User: The target is Activator of Hsp90 ATPase homologue 1/2-like C-terminal domain-containing protein, from Bacillales.

Target sequence: MLAVVQQVGNETIVKFERKLKHSVEKVWSYLTDNDKLPQWFPELRVEDLRQGGKITFDLGDGTYEDIEILDYKEFAVLEYTWGEDRVRFELYPDPEGCRLVLIERITNVTDHTPKDIAGWDVCLDVIEALLGGKTIEARKDVWKVKYEQYVQLFSDL

Starting binder sequence: MRRRRRRYSEREREQRRELRERARARAARHHHHHYSDKDVIKLIMMYFFMFSMGFSYDEILALLFQ

The two are predicted to dock like this:
């Protein structure tokens, strides 16, 4: 299921939703635990898990980009900067597990935006696979399919 | 740095350094007169993540300049 895209004021809001058959606590651990987070996003590491805290992005040359945690509520909300934009995870318990919502608030849509959104979509697929004890090996191929879909989605806006 | 990190060869480090420079150059070619450091940072992070998805350097360059 592709994300839903909505213009709100001067921002573009991209919202993903996934119903996961796993507890809120287990899903949360994939967002916050440094033994799990890198399995779906290798460059990221949580350094200080709190509002105003820090995630780092490994730039591969011995340097790191700092990412600020903008909002935090354990087991429920994790929001951080993503360049000039922001990404927000929200978790909701539900009878069969957990409903995960991912929201990116985008200031300026560019020709790179569908690439970014496809990347987050792949991340969610990988998280779901990992929760189920599997992985996705051909992540590049999954991204390419999603990228074409998002190019069309953004062109139809 | 005492965190668990991926180890990069000299070639991989050079590719990442070069990709960062090229991403900055691509951002500067937008029709806008000004780009922010944050615009560039997001672009860099996105393309670096593509290495982790299995993209080669040449494939990433093709996407960056399409």
């Amino acid at each position: 299921m592709l994300a839903v895209v909505q213009q709100v004021g001067n921002e573009t809001i991209v919202k993903f939703e996934r119903k996961l058959k796993h507890s809120v606590e287990k899903v949360w651990s994939y967002l916050t635990d440094n033994d799990k987070l890198p399995q779906w996003f290798p460059e990221l590491r949580v350094e200080d898990l709190r509002q105003g805290g820090k995630i780092t992005f490994d730039l591969g040359d011995g340097t790191y980009e700092d990412i600020e945690i903008l909002d935090y509520k354990e087991f429920a909300v994790l929001e951080y900067t993503w360049g000039e934009d922001r990404v927000r995870f929200e978790l909701y318990p539900d009878p069969e597990g957990c409903r995960l919502v991912l929201i990116e608030r985008i200031t300026n849509v560019t020709d790179h935006t569908p690439k970014d959104i496809a990347g987050w979509d792949v991340c969610l697929d990988v998280i779901e696979a990992l929760l189920g004890g599997k992985t996705i090996e051909a992540r590049k191929d999954v991204w390419k399919v999603k990228y074409e879909q998002y190019v069309q989605l953004f062109s139809d806006l | 740095m005492r965190r668990r990190r991926r180890r990069y060869s000299e070639r991989e480090r050079e590719q990442r350094r070069e990709l960062r420079e090229r991403a900055r150059a691509r951002a500067a070619r937008h029709h806008h007169h000004h780009y922010s450091d944050k615009d560039v940072i997001k672009l860099i992070m996105m393309y670096f993540f593509m290495f982790s998805m299995g993209f080669s350097y040449d494939e990433i360059l093709a996407l960056l300049f399409q």

Model: All structures and binding effects here come from computational prediction, not laboratory measurement.

User: What happens on mutating the binder's methionine 53 to aspartate and glutamate 59 to threonine?

Model: This mutant is expected to reduce affinity sharply, and it cannot be placed reliably on the target. Met53, in the second helix, lay against the target's Val122, Arg139 and Trp143, while Glu59, in the third, paired with target Lys140. Burying a charge or losing that salt bridge could be responsible.

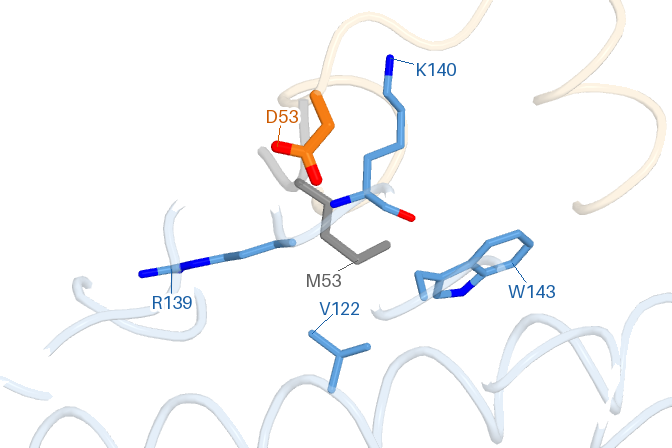
Methionine 53 to aspartate, overlaid on the parent pose near Val122, Arg139, Lys140 and Trp143, with the old side chain gray, the new orange and target residues blue. Here and below, any dashes link polar atoms that lie close in one sampled model; some don't hold up in repeat predictions, and the text doesn't count them.

User: What about isoleucine 41 to arginine with phenylalanine 48 to tryptophan, in the second helix?

Model: The pair is expected to reduce affinity. Arg41 adds a salt bridge to target Glu65, and Trp48 keeps the target's Phe57 and Leu59 while hydrogen bonding to the latter's backbone. However, binder Phe49 loses target Pro42, so the larger ring may disturb the fit.

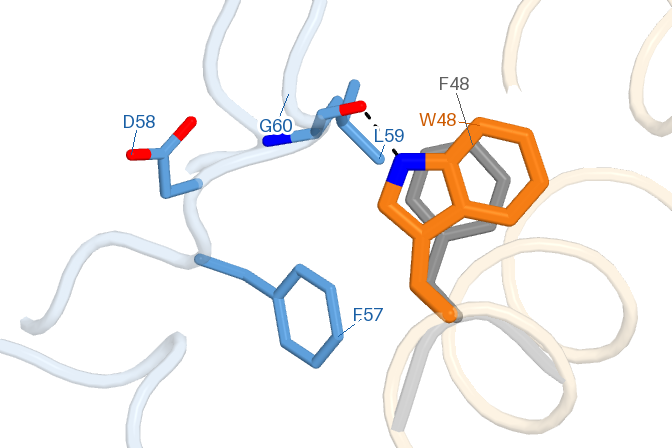
Phenylalanine 48 to tryptophan, beside target Phe57 and Leu59.

User: And arginine 5 to tyrosine with glutamine 66 to methionine, in the terminal loops?

Model: Predicted affinity stays about level, so the parent sequence stands. Hydrogen bonds to the target's Tyr64 and Tyr147 give way to Tyr5 touching target Gly62 and Met66 resting on Tyr147, with a backbone hydrogen bond to target Lys115.

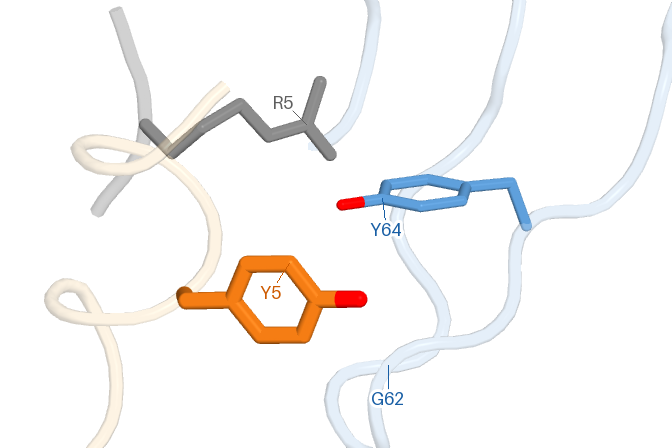
Arginine 5 to tyrosine near target Gly62 and Tyr64, with the old binder overlaid on the new pose.

User: How do histidine 30 to lysine and glutamine 66 to tryptophan fare?

Model: They are expected to reduce affinity. Loop residue His30 only grazed target Asp111, whereas Gln66 hydrogen bonded to target Tyr147. Neither replacement holds a contact. Since methionine kept touching Tyr147, losing that contact altogether may matter.

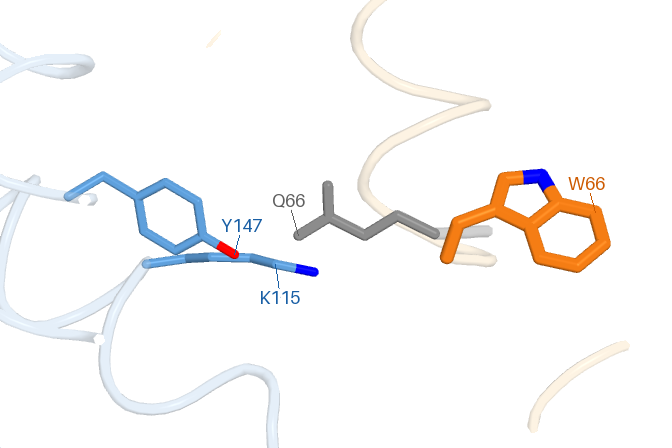
Glutamine 66 to tryptophan, with target Lys115 and Tyr147.

User: What about arginine 20 to valine with methionine 45 to tyrosine?

Model: This combination is expected to reduce affinity greatly. Val20, in the first helix, gives up the salt bridge to target Asp61. Tyr45 keeps methionine's target partners, Phe57 and Trp82, and adds Ile67, but nearby binder residues lose the target's His112, Pro42 and Glu43. The rigid ring may shift the second helix.

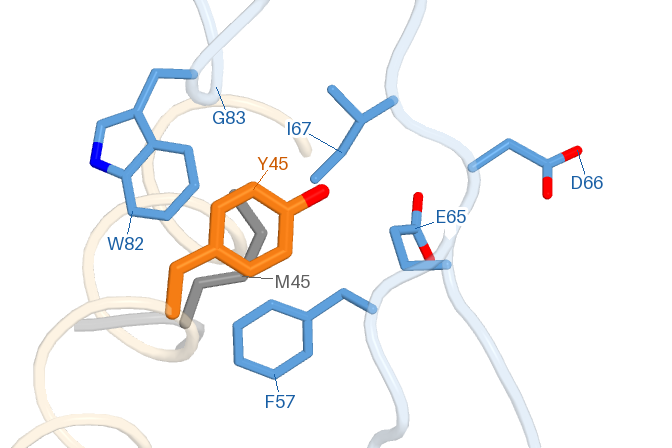
Methionine 45 to tyrosine, among target Phe57, Ile67 and Trp82.

User: And arginine 3 to isoleucine with methionine 45 to tryptophan?

Model: Here the mutations are expected to reduce affinity. Loop residue 3 loses its salt bridge to target Glu47 and hydrogen bond to target Thr56. Trp45 reaches further, to the target's Glu65 and Ile67, yet binder Ser52 again loses target Glu43. Crowding is plausible, though neither aromatic substitution appears alone.

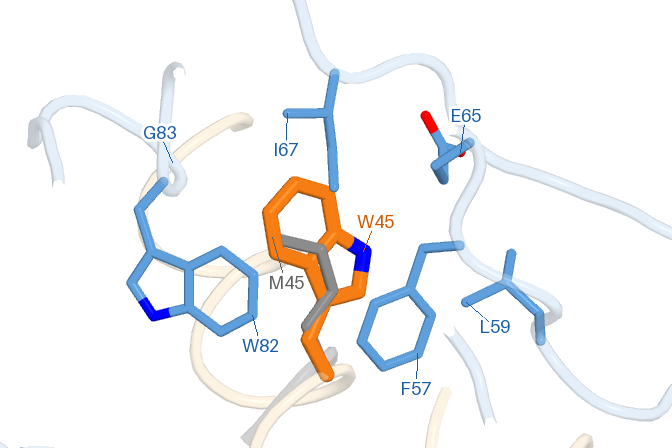
Methionine 45 to tryptophan, among target Phe57, Glu65, Ile67 and Trp82.

User: What comes of arginine 20 to lysine with methionine 53 to leucine?

Model: Together they are expected to enhance affinity, and this mutant becomes the parent sequence. Lys20 preserves the salt bridge to target Asp61 and adds a hydrogen bond to target Thr63. Leu53 loses the target's Val122 and Arg139 but retains Trp143 and the backbone hydrogen bond with Lys140. Either mutation could supply the gain.

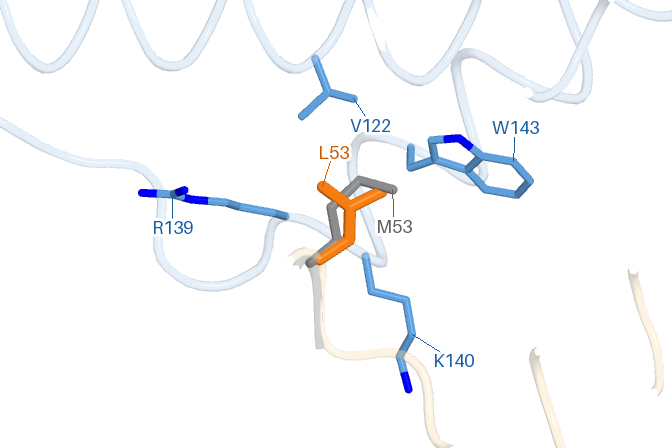
Methionine 53 to leucine, near target Val122, Arg139, Lys140 and Trp143.

User: How about phenylalanine 49 to leucine with leucine 53 to phenylalanine?

Model: Little change in affinity is expected, and neither is kept. Leu49 still meets the target's Phe41 and Cys123, while Phe53 extends beyond target Trp143 to Gly119, Val122 and Arg139. Both sites seem to accept different hydrophobic shapes.

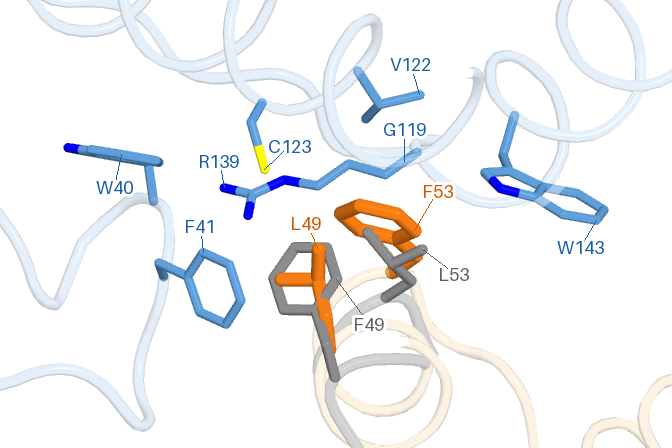
Phenylalanine 49 to leucine and leucine 53 to phenylalanine, with target Phe41, Val122, Cys123 and Trp143.

User: And arginine 5 to leucine with arginine 13 to lysine?

Model: Affinity is expected to hold steady, so the parent sequence remains. Residue 5 loses only a faint contact with target Tyr64, and residue 13, in the first helix, skims the target's Gly60 and Asp61 either way.

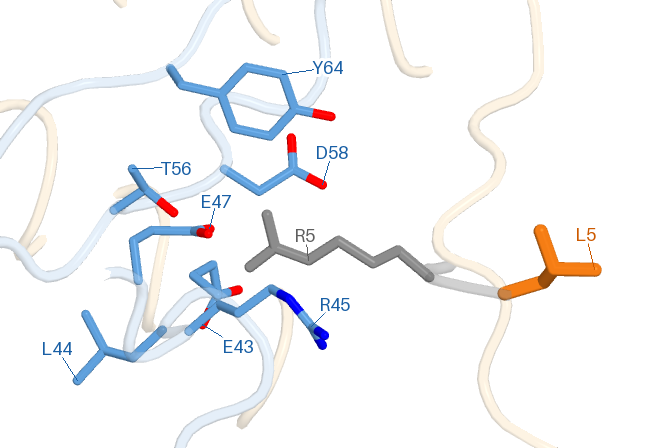
Arginine 5 to leucine, with target Arg45, Asp58 and Tyr64.

User: What about arginine 5 to tyrosine with phenylalanine 48 to threonine?

Model: This pair is expected to enhance affinity, giving a new parent sequence. Tyr5 has no lasting contact. Thr48 still touches the target's Phe57 and Leu59, and binder Lys20 now reaches Leu59 too. A smaller residue at 48 may let the helices settle closer, consistent with the tryptophan result, though its effect is not isolated.

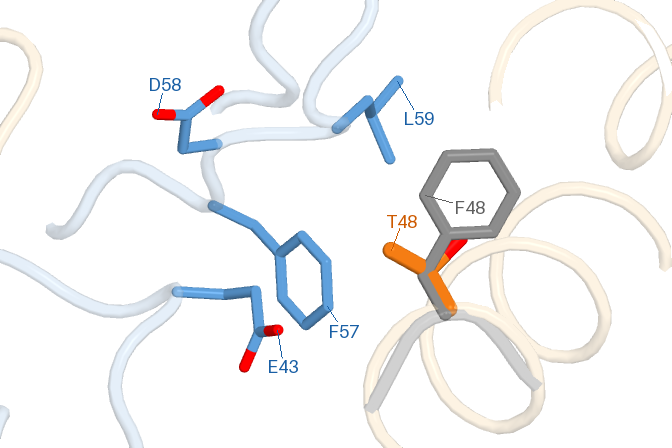
Phenylalanine 48 to threonine, beside target Phe57 and Leu59.

User: And arginine 29 to asparagine with isoleucine 41 to arginine?

Model: No real shift in affinity is predicted, and both are dropped. Residue 29, in the first helix, stays clear of the target. Arg41 adds a salt bridge to target Glu65, which isoleucine merely touched, but the cost of shedding water may offset it.

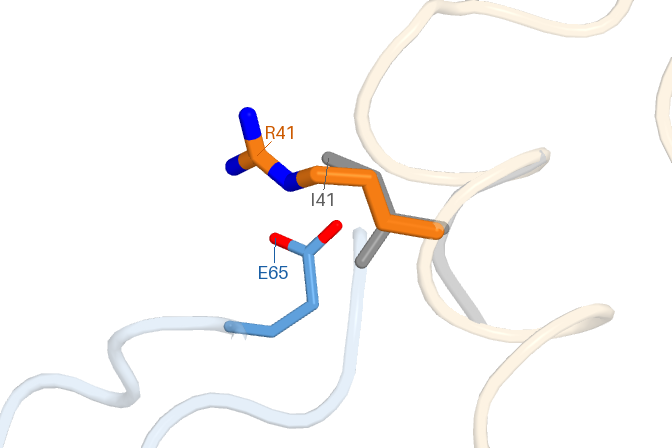
Isoleucine 41 to arginine, beside target Glu65.

User: What if isoleucine 41 to arginine accompanies histidine 31 to proline?

Model: Expected affinity is again essentially unchanged, as is the parent sequence. Loop residue 31 has no stable contact either way, and Arg41 again pairs with target Glu65. This tolerance suggests Trp48 caused the earlier loss, although the parent sequence differed then.

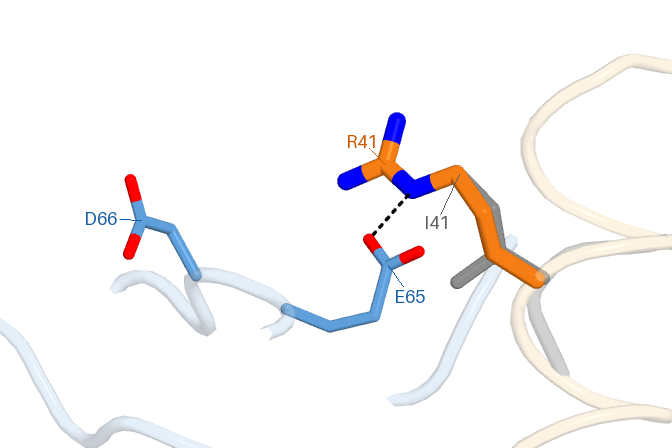
Isoleucine 41 to arginine, with target Glu65 and Asp66.

User: How do tyrosine 5 to arginine and arginine 6 to methionine fare?

Model: They are expected to leave affinity much the same and are not kept. Arg5 finds no firm partner, while loop residue 6 trades a salt bridge with target Glu43 for contact with target Pro42. Giving up Tyr5 so cheaply points toward Thr48 for the previous gain.

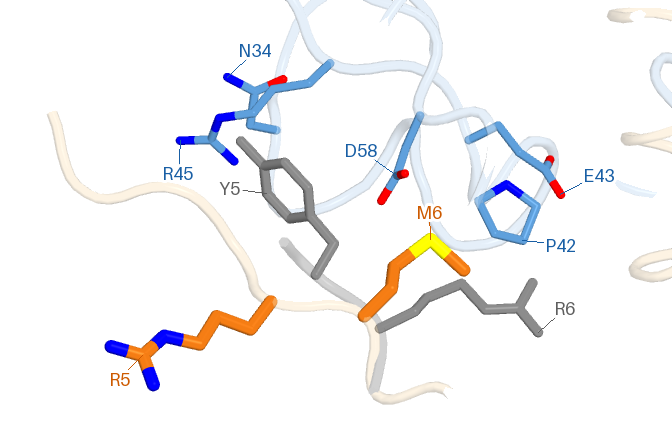
Tyrosine 5 to arginine and arginine 6 to methionine, near target Pro42 and Glu43.

User: What about glutamate 18 to arginine with arginine 26 to glutamate, in the first helix?

Model: The swap is predicted to be neutral for affinity, so the parent sequence stays. Residue 18 remains out of contact, and residue 26 lets go of target His112, apparently a dispensable interaction.

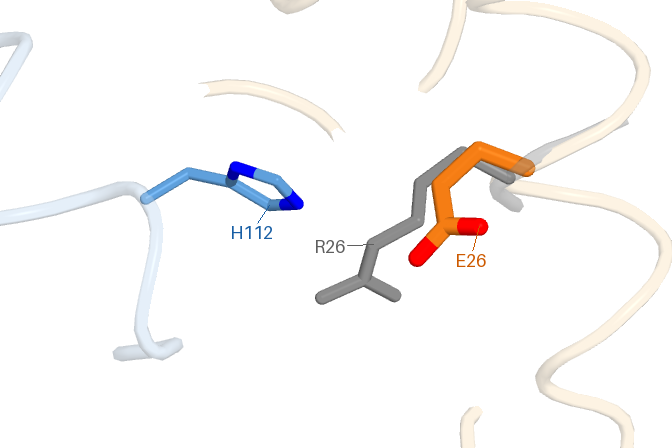
Arginine 26 to glutamate, with target His112.

User: And aspartate 39 to glutamate with methionine 50 to leucine, in the second helix?

Model: Predicted affinity hardly moves, and neither carries forward. Glu39 touches target Glu84 but preserves the clash of negative charges, and binder Ser36 loses its hydrogen bond there. Leu50 rests against target Trp143 as methionine did.

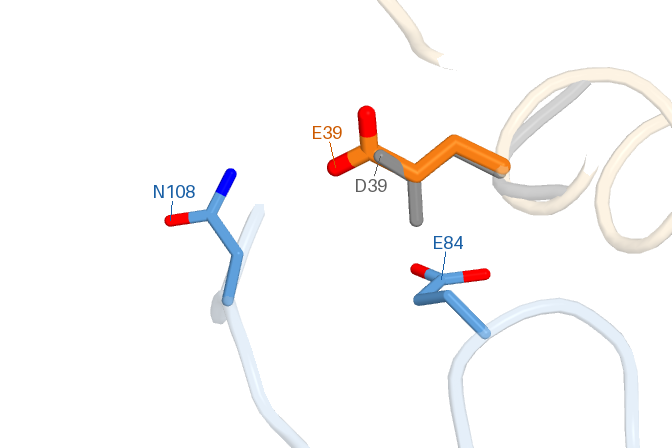
Aspartate 39 to glutamate, near target Glu84 and Asn108.

User: What about serine 9 to threonine with methionine 50 to leucine?

Model: This mutant is expected to match the parent sequence in affinity and does not replace it. Loop residue 9 stays off the target, and Leu50 again covers target Trp143, suggesting either hydrophobic side chain serves.

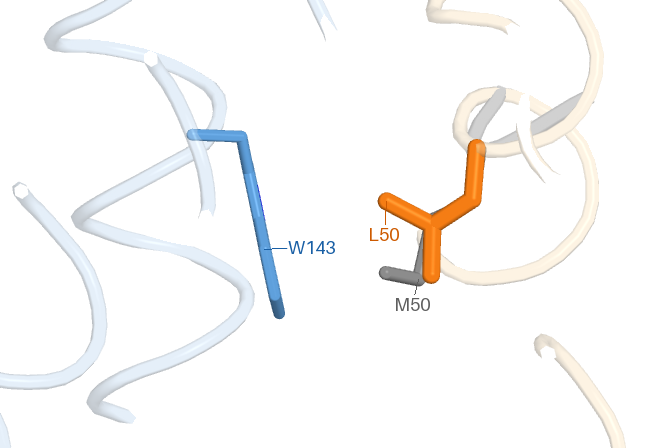
Methionine 50 to leucine, beside target Trp143.

User: And arginine 4 to proline with alanine 23 to valine?

Model: No appreciable effect on affinity is expected, and neither is retained. Loop residue 4 only brushes the target's Asp58 and Tyr64, before and after, while residue 23, in the first helix, never settles against the target.

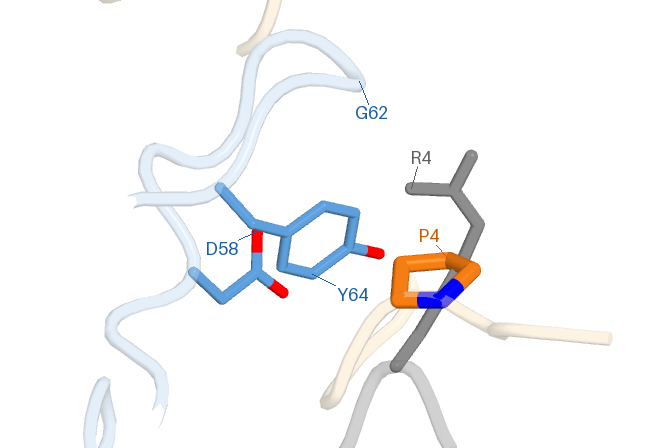
Arginine 4 to proline, near target Asp58, Gly62 and Tyr64.

User: Which design is best overall, and what does this target want?

Model: The best carries arginine 5 to tyrosine, arginine 20 to lysine, phenylalanine 48 to threonine and methionine 53 to leucine. Together they are expected to enhance affinity greatly over the start, with a confidently modelled interface.

Final binder sequence: MRRRYRRYSEREREQRRELKERARARAARHHHHHYSDKDVIKLIMMYTFMFSLGFSYDEILALLFQ

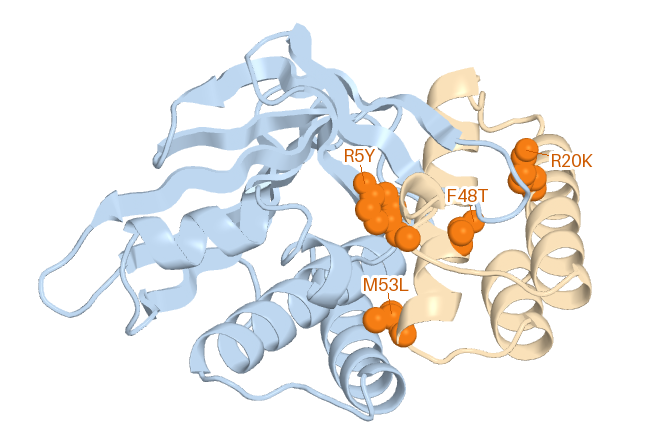
The final complex, with the target pale blue, the binder pale orange and mutated side chains as orange spheres.

The predictions favor an interface built on the binder's second helix: flexible Met45 against the target's Phe57 and Trp82, small Thr48 beside Phe57 and Leu59, a hydrophobic residue 49 at Phe41 and Cys123, and hydrophobic residues 50 and 53 at Trp143.

Around this core, they favor Lys20 pairing with target Asp61 and a residue 66 that reaches target Tyr147. Binder Lys42 bridges the target's Asp85, Glu104 and Asp116, while binder Met46 and Tyr47 meet its His112 and Lys115, though these positions are never varied.

Judging from paired mutations, the predictions disfavor aromatics at 45, tryptophan at 48 or 66, aspartate at 53 and loss of the salt bridges from 20 or 59. Extra contacts alone, including the salt bridge from Arg41, do not reliably enhance predicted affinity.